# Mutating a minibinder against an Acidovorax HEPN protein

The target is the pEK499-p136 HEPN domain-containing protein from an unclassified Acidovorax, or possibly one domain of it.

Target sequence: MEKQDELLIASYYALTWWAETLNQRHFESPAFDAMPFRDTFVKSRLQSGEGPIALLMPSLYVALVLPRETIFDQYASDFEAIDRQLGRFARNVQTTYKKEQEGNIAFTRHIRNAVSHARTEWMGDGARFHDENSKTSEAFSAEIGIQGLNWLMSALQQIVLKRVRDIQIRQASDNNA

Starting binder: MTEKERIKRELIQRHLLLMGDMQKAFLRAKDVQNHSGDEEEKKKANKEFNEFMIELDKKVDALQDEYDRKMKEAES

This is the structural model for those sequences.
Amino acid sequence: MEKQDELLIASYYALTWWAETLNQRHFESPAFDAMPFRDTFVKSRLQSGEGPIALLMPSLYVALVLPRETIFDQYASDFEAIDRQLGRFARNVQTTYKKEQEGNIAFTRHIRNAVSHARTEWMGDGARFHDENSKTSEAFSAEIGIQGLNWLMSALQQIVLKRVRDIQIRQASDNNA
Amino acid sequence: MTEKERIKRELIQRHLLLMGDMQKAFLRAKDVQNHSGDEEEKKKANKEFNEFMIELDKKVDALQDEYDRKMKEAES
């Protein structure tokens, strides 16, 4: 079992539960209105319809950062497919990475690095991501609007689901050994 | 409940609280982006959120290291 597997499983179930509470309009319910929060700011933003945006950053972190390098290696073809689709959403794409000059831009790795190294700019209509290799001075930047970020969140959730199922299959096999 | 099960439950609870802290920090930063007319205030809020994320990731690593240590001790 990989070091982060327990956190990944727990995070996936929590994100799934959040998605269902959105689908059931829980934040608009009398039950939610009656629920005490220590920090009423979060409660008020959820009641005002910011539930979907509140899920975005945890989803990116859980899918791209929490698994570390393992998920990129194990699901390389899935990430390559996501990278091709992100090329359709991304704007103002600039890269000096030599291996990206003929296309095949590794958007998901650049986004992961931007999040991990504090090189993101979050805006009302999307985000800009910056990545840099300090050894080679190669650099990347791109903008992705809310529509592209929502698509990315959904696509990453499918990879996380695959990983959770693979972990569960492996755990079942270990118990039967 | 076994000691290993208690350690796992504590790990999960603390991790989910960190995710909640992430949601709060992100919503606060977005609130500045949505309501401020001052570009320097927006840049400051973005920088503070990025710094928050670096520290949060360190806390997740520390939490996982503590879990691994406690699980190893529970096996002996």

None of these binders has been made or tested, so every structure and binding effect here is a prediction.

1. What does N to Q at position 50 do? Predicted binding is reduced. On the binder's second helix, N50 hydrogen bonds to both the backbone and side chain of target T120. Glutamine bonds to the backbone of target A118 instead, suggesting that the same amide on a longer arm overshoots its partner. N50 stays.

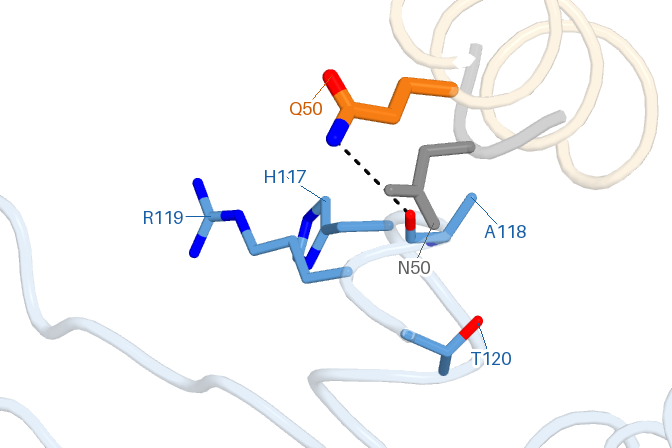
N to Q at position 50 near target A118 and T120, with the old side chain gray, the new one orange and target residues blue. The close-ups each come from a single predicted structure, whose polar contacts are dashed; some don't hold up in repeat predictions, and the text doesn't count them.

2. How about F to Y at position 26 with M to V at position 53? Predicted binding is greatly reduced, and both are dropped. F26, on the first helix, nestles among target I53, L56, M57 and W122, while binder M53 touches target M57 and Y61. The variant cannot be placed reliably, so a buried hydroxyl or valine's shorter reach are only guesses at the cause.

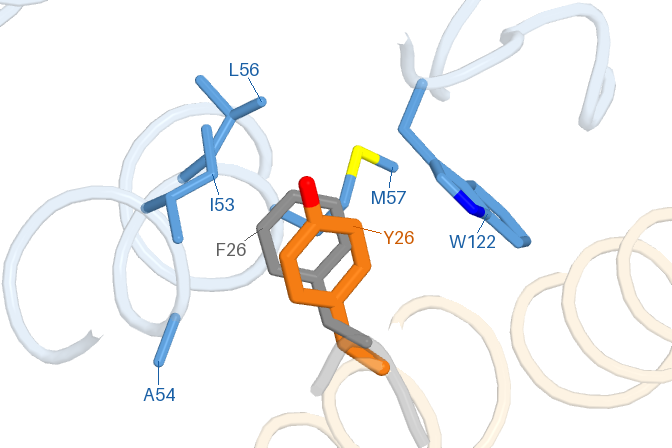
F to Y at position 26, with target I53, L56, M57 and W122.

3. What happens with D to H at position 57? Predicted binding improves, making this the best design so far. Histidine keeps aspartate's hydrogen bond and contact with target Y61 but gives up a salt bridge to target R68. Further along the second helix, Q64 and Y67 gain contacts with target L7 and K3, respectively. Perhaps a ring suits the tyrosine better and lets the helix settle.

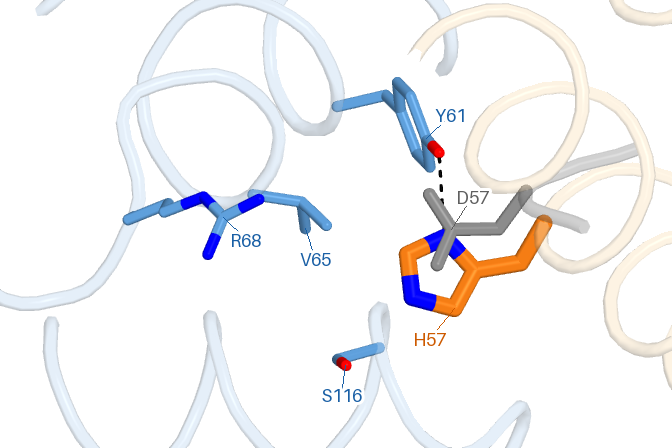
D to H at position 57, with target Y61, V65 and R68.

4. And A to L at position 29 plus Q to L at position 64? Predicted binding is improved, and both carry forward. L29 reaches target W122, which alanine did not steadily touch. L64 keeps glutamine's contact with target L7 and adds K3. Extra nonpolar contact plausibly helps, though the pair cannot tell us which leucine matters.

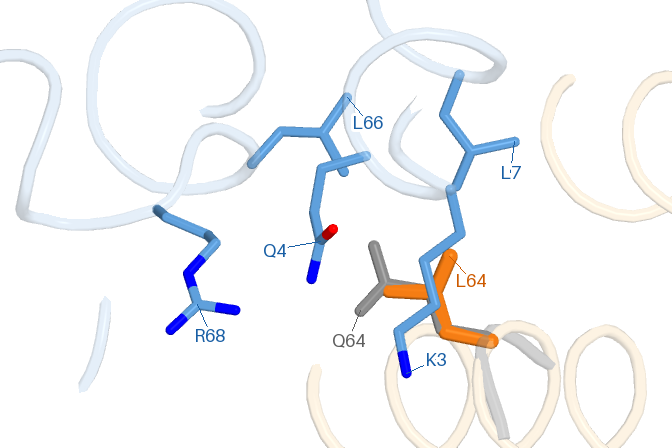
Q to L at position 64, with target K3, Q4 and L7.

5. Does Q to M at position 23 make a difference? Predicted binding is essentially unchanged. Glutamine lies against target W18 and P58 and hydrogen bonds to the backbone of A54. Methionine touches the same residues without that bond, so nonpolar contact seems a fair trade. The design keeps Q23.

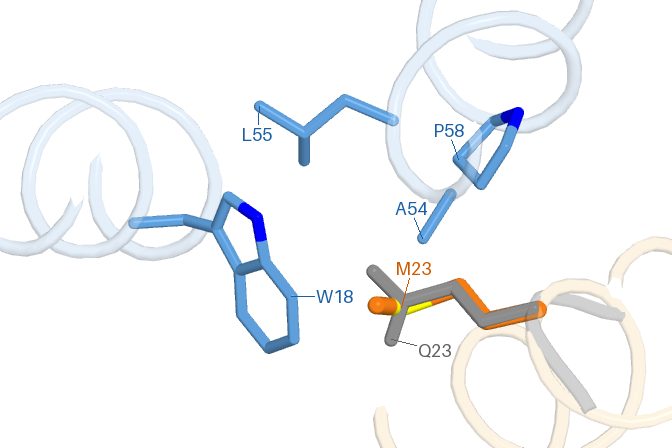
Q to M at position 23, with target W18, A54 and P58.

6. What about L to V at position 27 with N to E at position 46? The pair sharply reduces predicted binding and is discarded. Valine still meets target R45 and A54 but loses leucine's contact with F41. E46 keeps asparagine's bond to the target W122 backbone, with less packing there, and lies against target E121. Lost packing, repulsion between the glutamates, or both could be responsible.

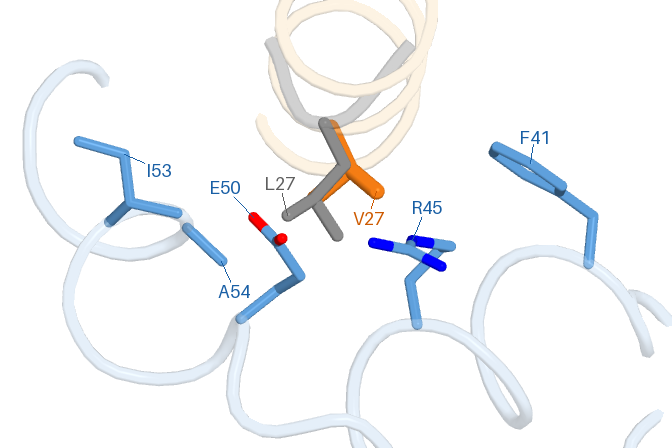
L to V at position 27, with target F41, R45 and A54.

7. Where does D to E at position 68 lead? Predicted binding stays about the same. Near the end of the second helix, either acid rests against target K3 and forms a salt bridge with it, so length appears to matter little. D68 remains.

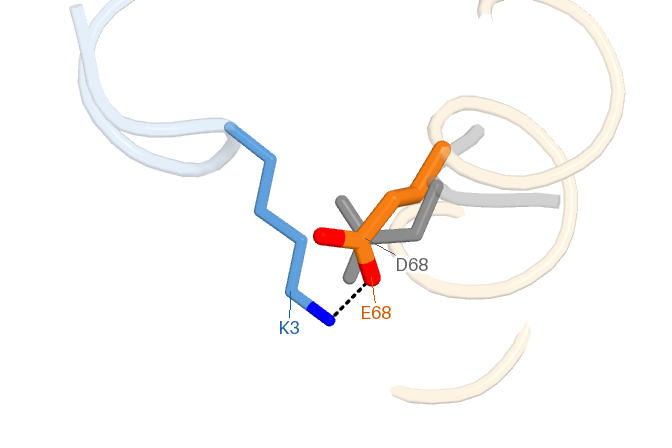
D to E at position 68, with target K3.

8. How does M to Q at position 22 fare? It reduces predicted binding, so M22 stays. Methionine spans target M57, P58 and Y61. Glutamine loses touch with that tyrosine, as does binder M53. The side chains are similar in size, which suggests that this greasy patch disfavors a polar amide.

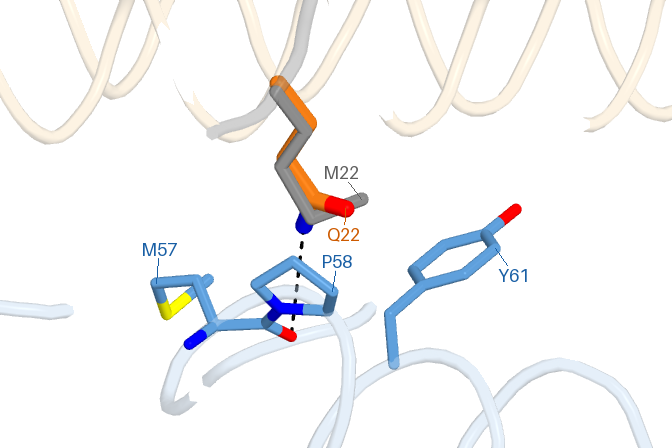
M to Q at position 22, with target M57, P58 and Y61.

9. What comes of F to L at position 26 with N to W at position 50? Predicted binding is greatly reduced, and neither is kept. The mutations shrink the side chain in the hydrophobic pocket beside target W122 and put a bulky ring where asparagine bonded to target T120. No dependable bound structure emerges to show which does the damage.

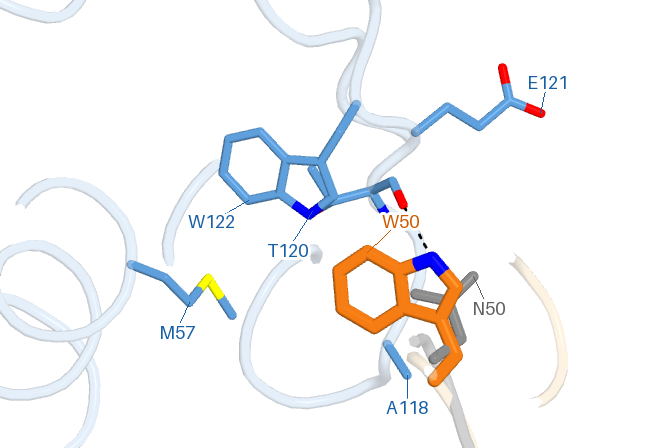
N to W at position 50, with target A118, T120 and W122.

10. What is the effect of H to F at position 15? Predicted binding improves, and this becomes the best design so far. On the first helix, histidine touches target L7 and L66 and hydrogen bonds to S11. Phenylalanine gives up the bond, keeps both leucines and adds target V62. A nonpolar ring probably suits these neighbors better, even though binder L64 loses contact with target L7.

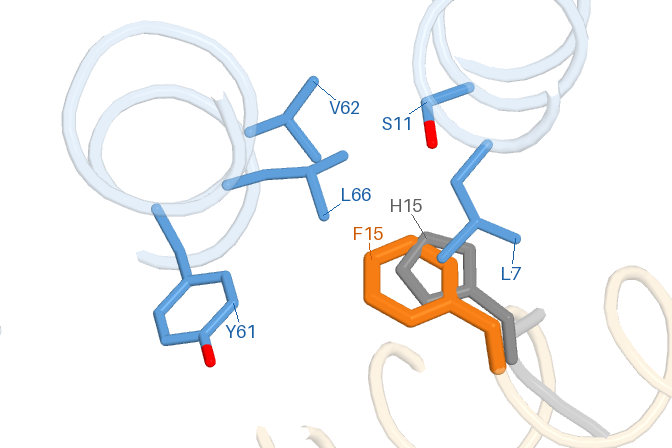
H to F at position 15, with target L7, S11, V62 and L66.

11. Does L to D at position 29 matter? Predicted binding is largely unchanged, and L29 stays. Aspartate only grazes target W122, where leucine made steady contact, but binder K30 now leans on that tryptophan and forms a salt bridge with target E50. Either this compensates or L29 contributes little.

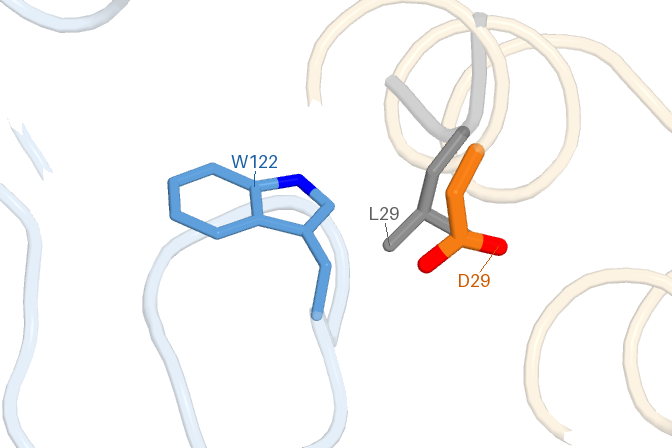
L to D at position 29, with target W122.

12. What does F to L at position 26 do alone? Predicted binding is reduced, so F26 is retained. Leucine still touches target I53, M57 and W122 but misses L56, apparently underfilling the pocket. The loss is smaller than in variant 9, hinting that W50 added harm there.

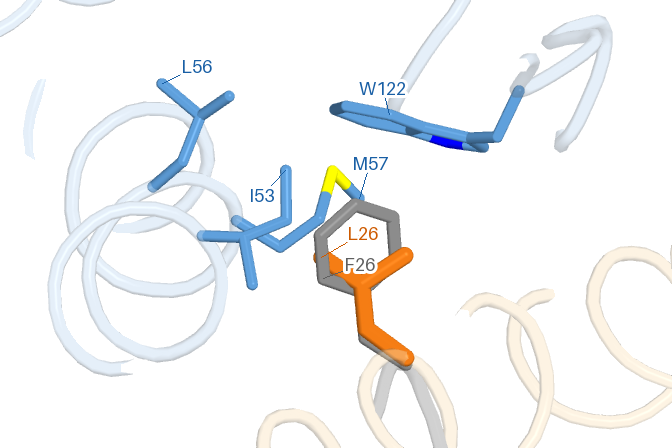
F to L at position 26, with target I53, L56, M57 and W122.

13. How about Q to M at position 23 together with K to M at position 30? This leaves predicted binding about unchanged, and neither carries forward. M23 stays against target W18 and A54 but lacks glutamine's hydrogen bond and P58 contact. M30 trades lysine's bond to the target M123 backbone for contact with target I53 and W122. Packing may again be standing in for hydrogen bonds.

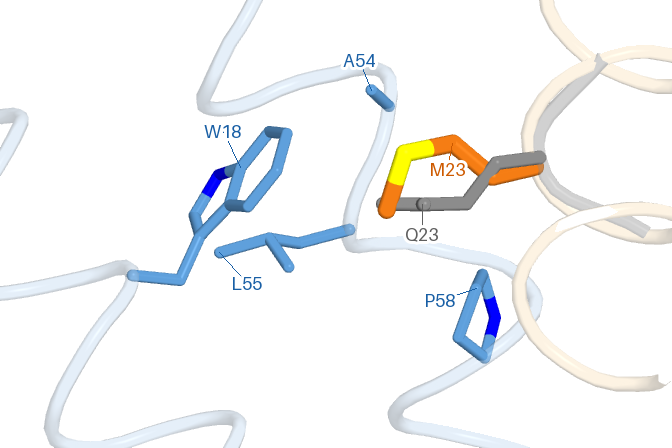
Q to M at position 23, with target W18, A54 and P58.

14. What happens with K to E at position 30? Predicted binding is reduced, so K30 stays. Glutamate cannot donate lysine's hydrogen bond to the target M123 backbone, and it merely brushes target R45, I53 and W122. Methionine lost that bond too, so the likely problem is the lack of replacement packing, or a negative charge near target E50.

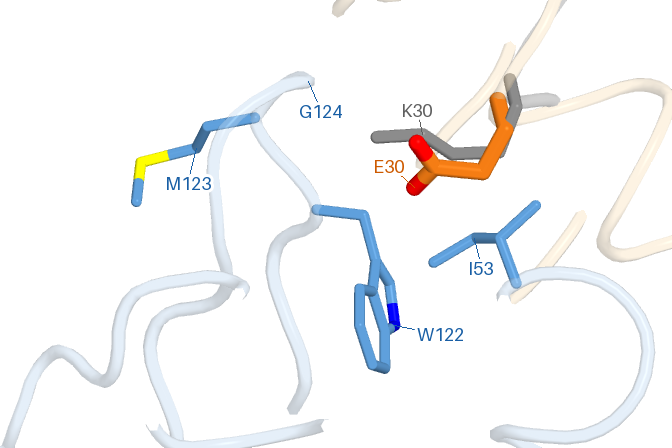
K to E at position 30, with target I53, W122 and M123.

15. And F to S at position 26 with L to M at position 64? The pair reduces predicted binding and is set aside. Serine makes only glancing contact with target I53 and M57 in the pocket phenylalanine filled. M64 keeps leucine's contact with target K3 and adds Q4 and L7. The emptied pocket is the likelier cause, given variant 12, though neither mutation is tried alone.

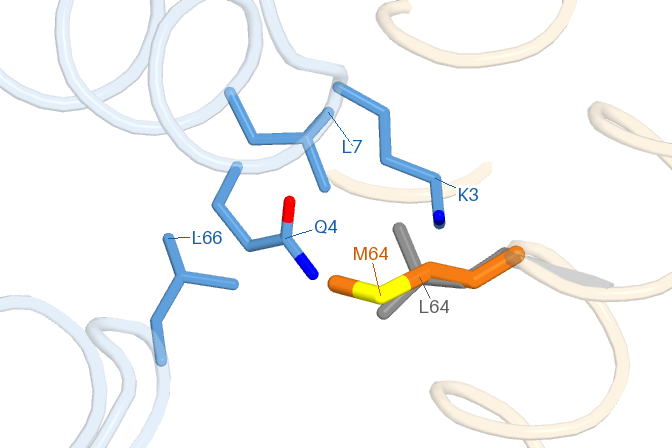
L to M at position 64, with target K3, Q4 and L7.

The best design overall is variant 10, which combines H to F at position 15, A to L at position 29, D to H at position 57 and Q to L at position 64. Its predicted binding is greatly improved over the start, and its interface is modelled with confidence.

Final binder: MTEKERIKRELIQRFLLLMGDMQKAFLRLKDVQNHSGDEEEKKKANKEFNEFMIELHKKVDALLDEYDRKMKEAES

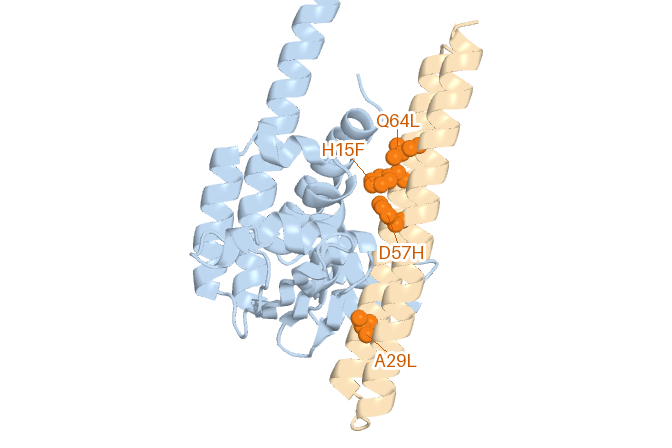
The final complex, with the target pale blue, the binder pale orange and side chains that differ from the start as orange spheres.

What does this target want? The predictions favor a well-filled hydrophobic core: binder F26 among target I53, L56, M57 and W122, binder M22 across target M57, P58 and Y61, and binder F15 against target L7, V62 and L66. They also favor a short amide at binder position 50 to hydrogen bond with target T120, and histidine over aspartate at position 57, beside target Y61. Binder L27, N46, M53 and L64 look worth keeping, although they are changed only in pairs.

There is more freedom at binder positions 23 (glutamine or methionine), 29 (leucine or aspartate) and 68 (either acid). The predictions argue against a smaller side chain at 26, a polar one at 22, a longer or bulkier one at 50 and a negative charge at 30.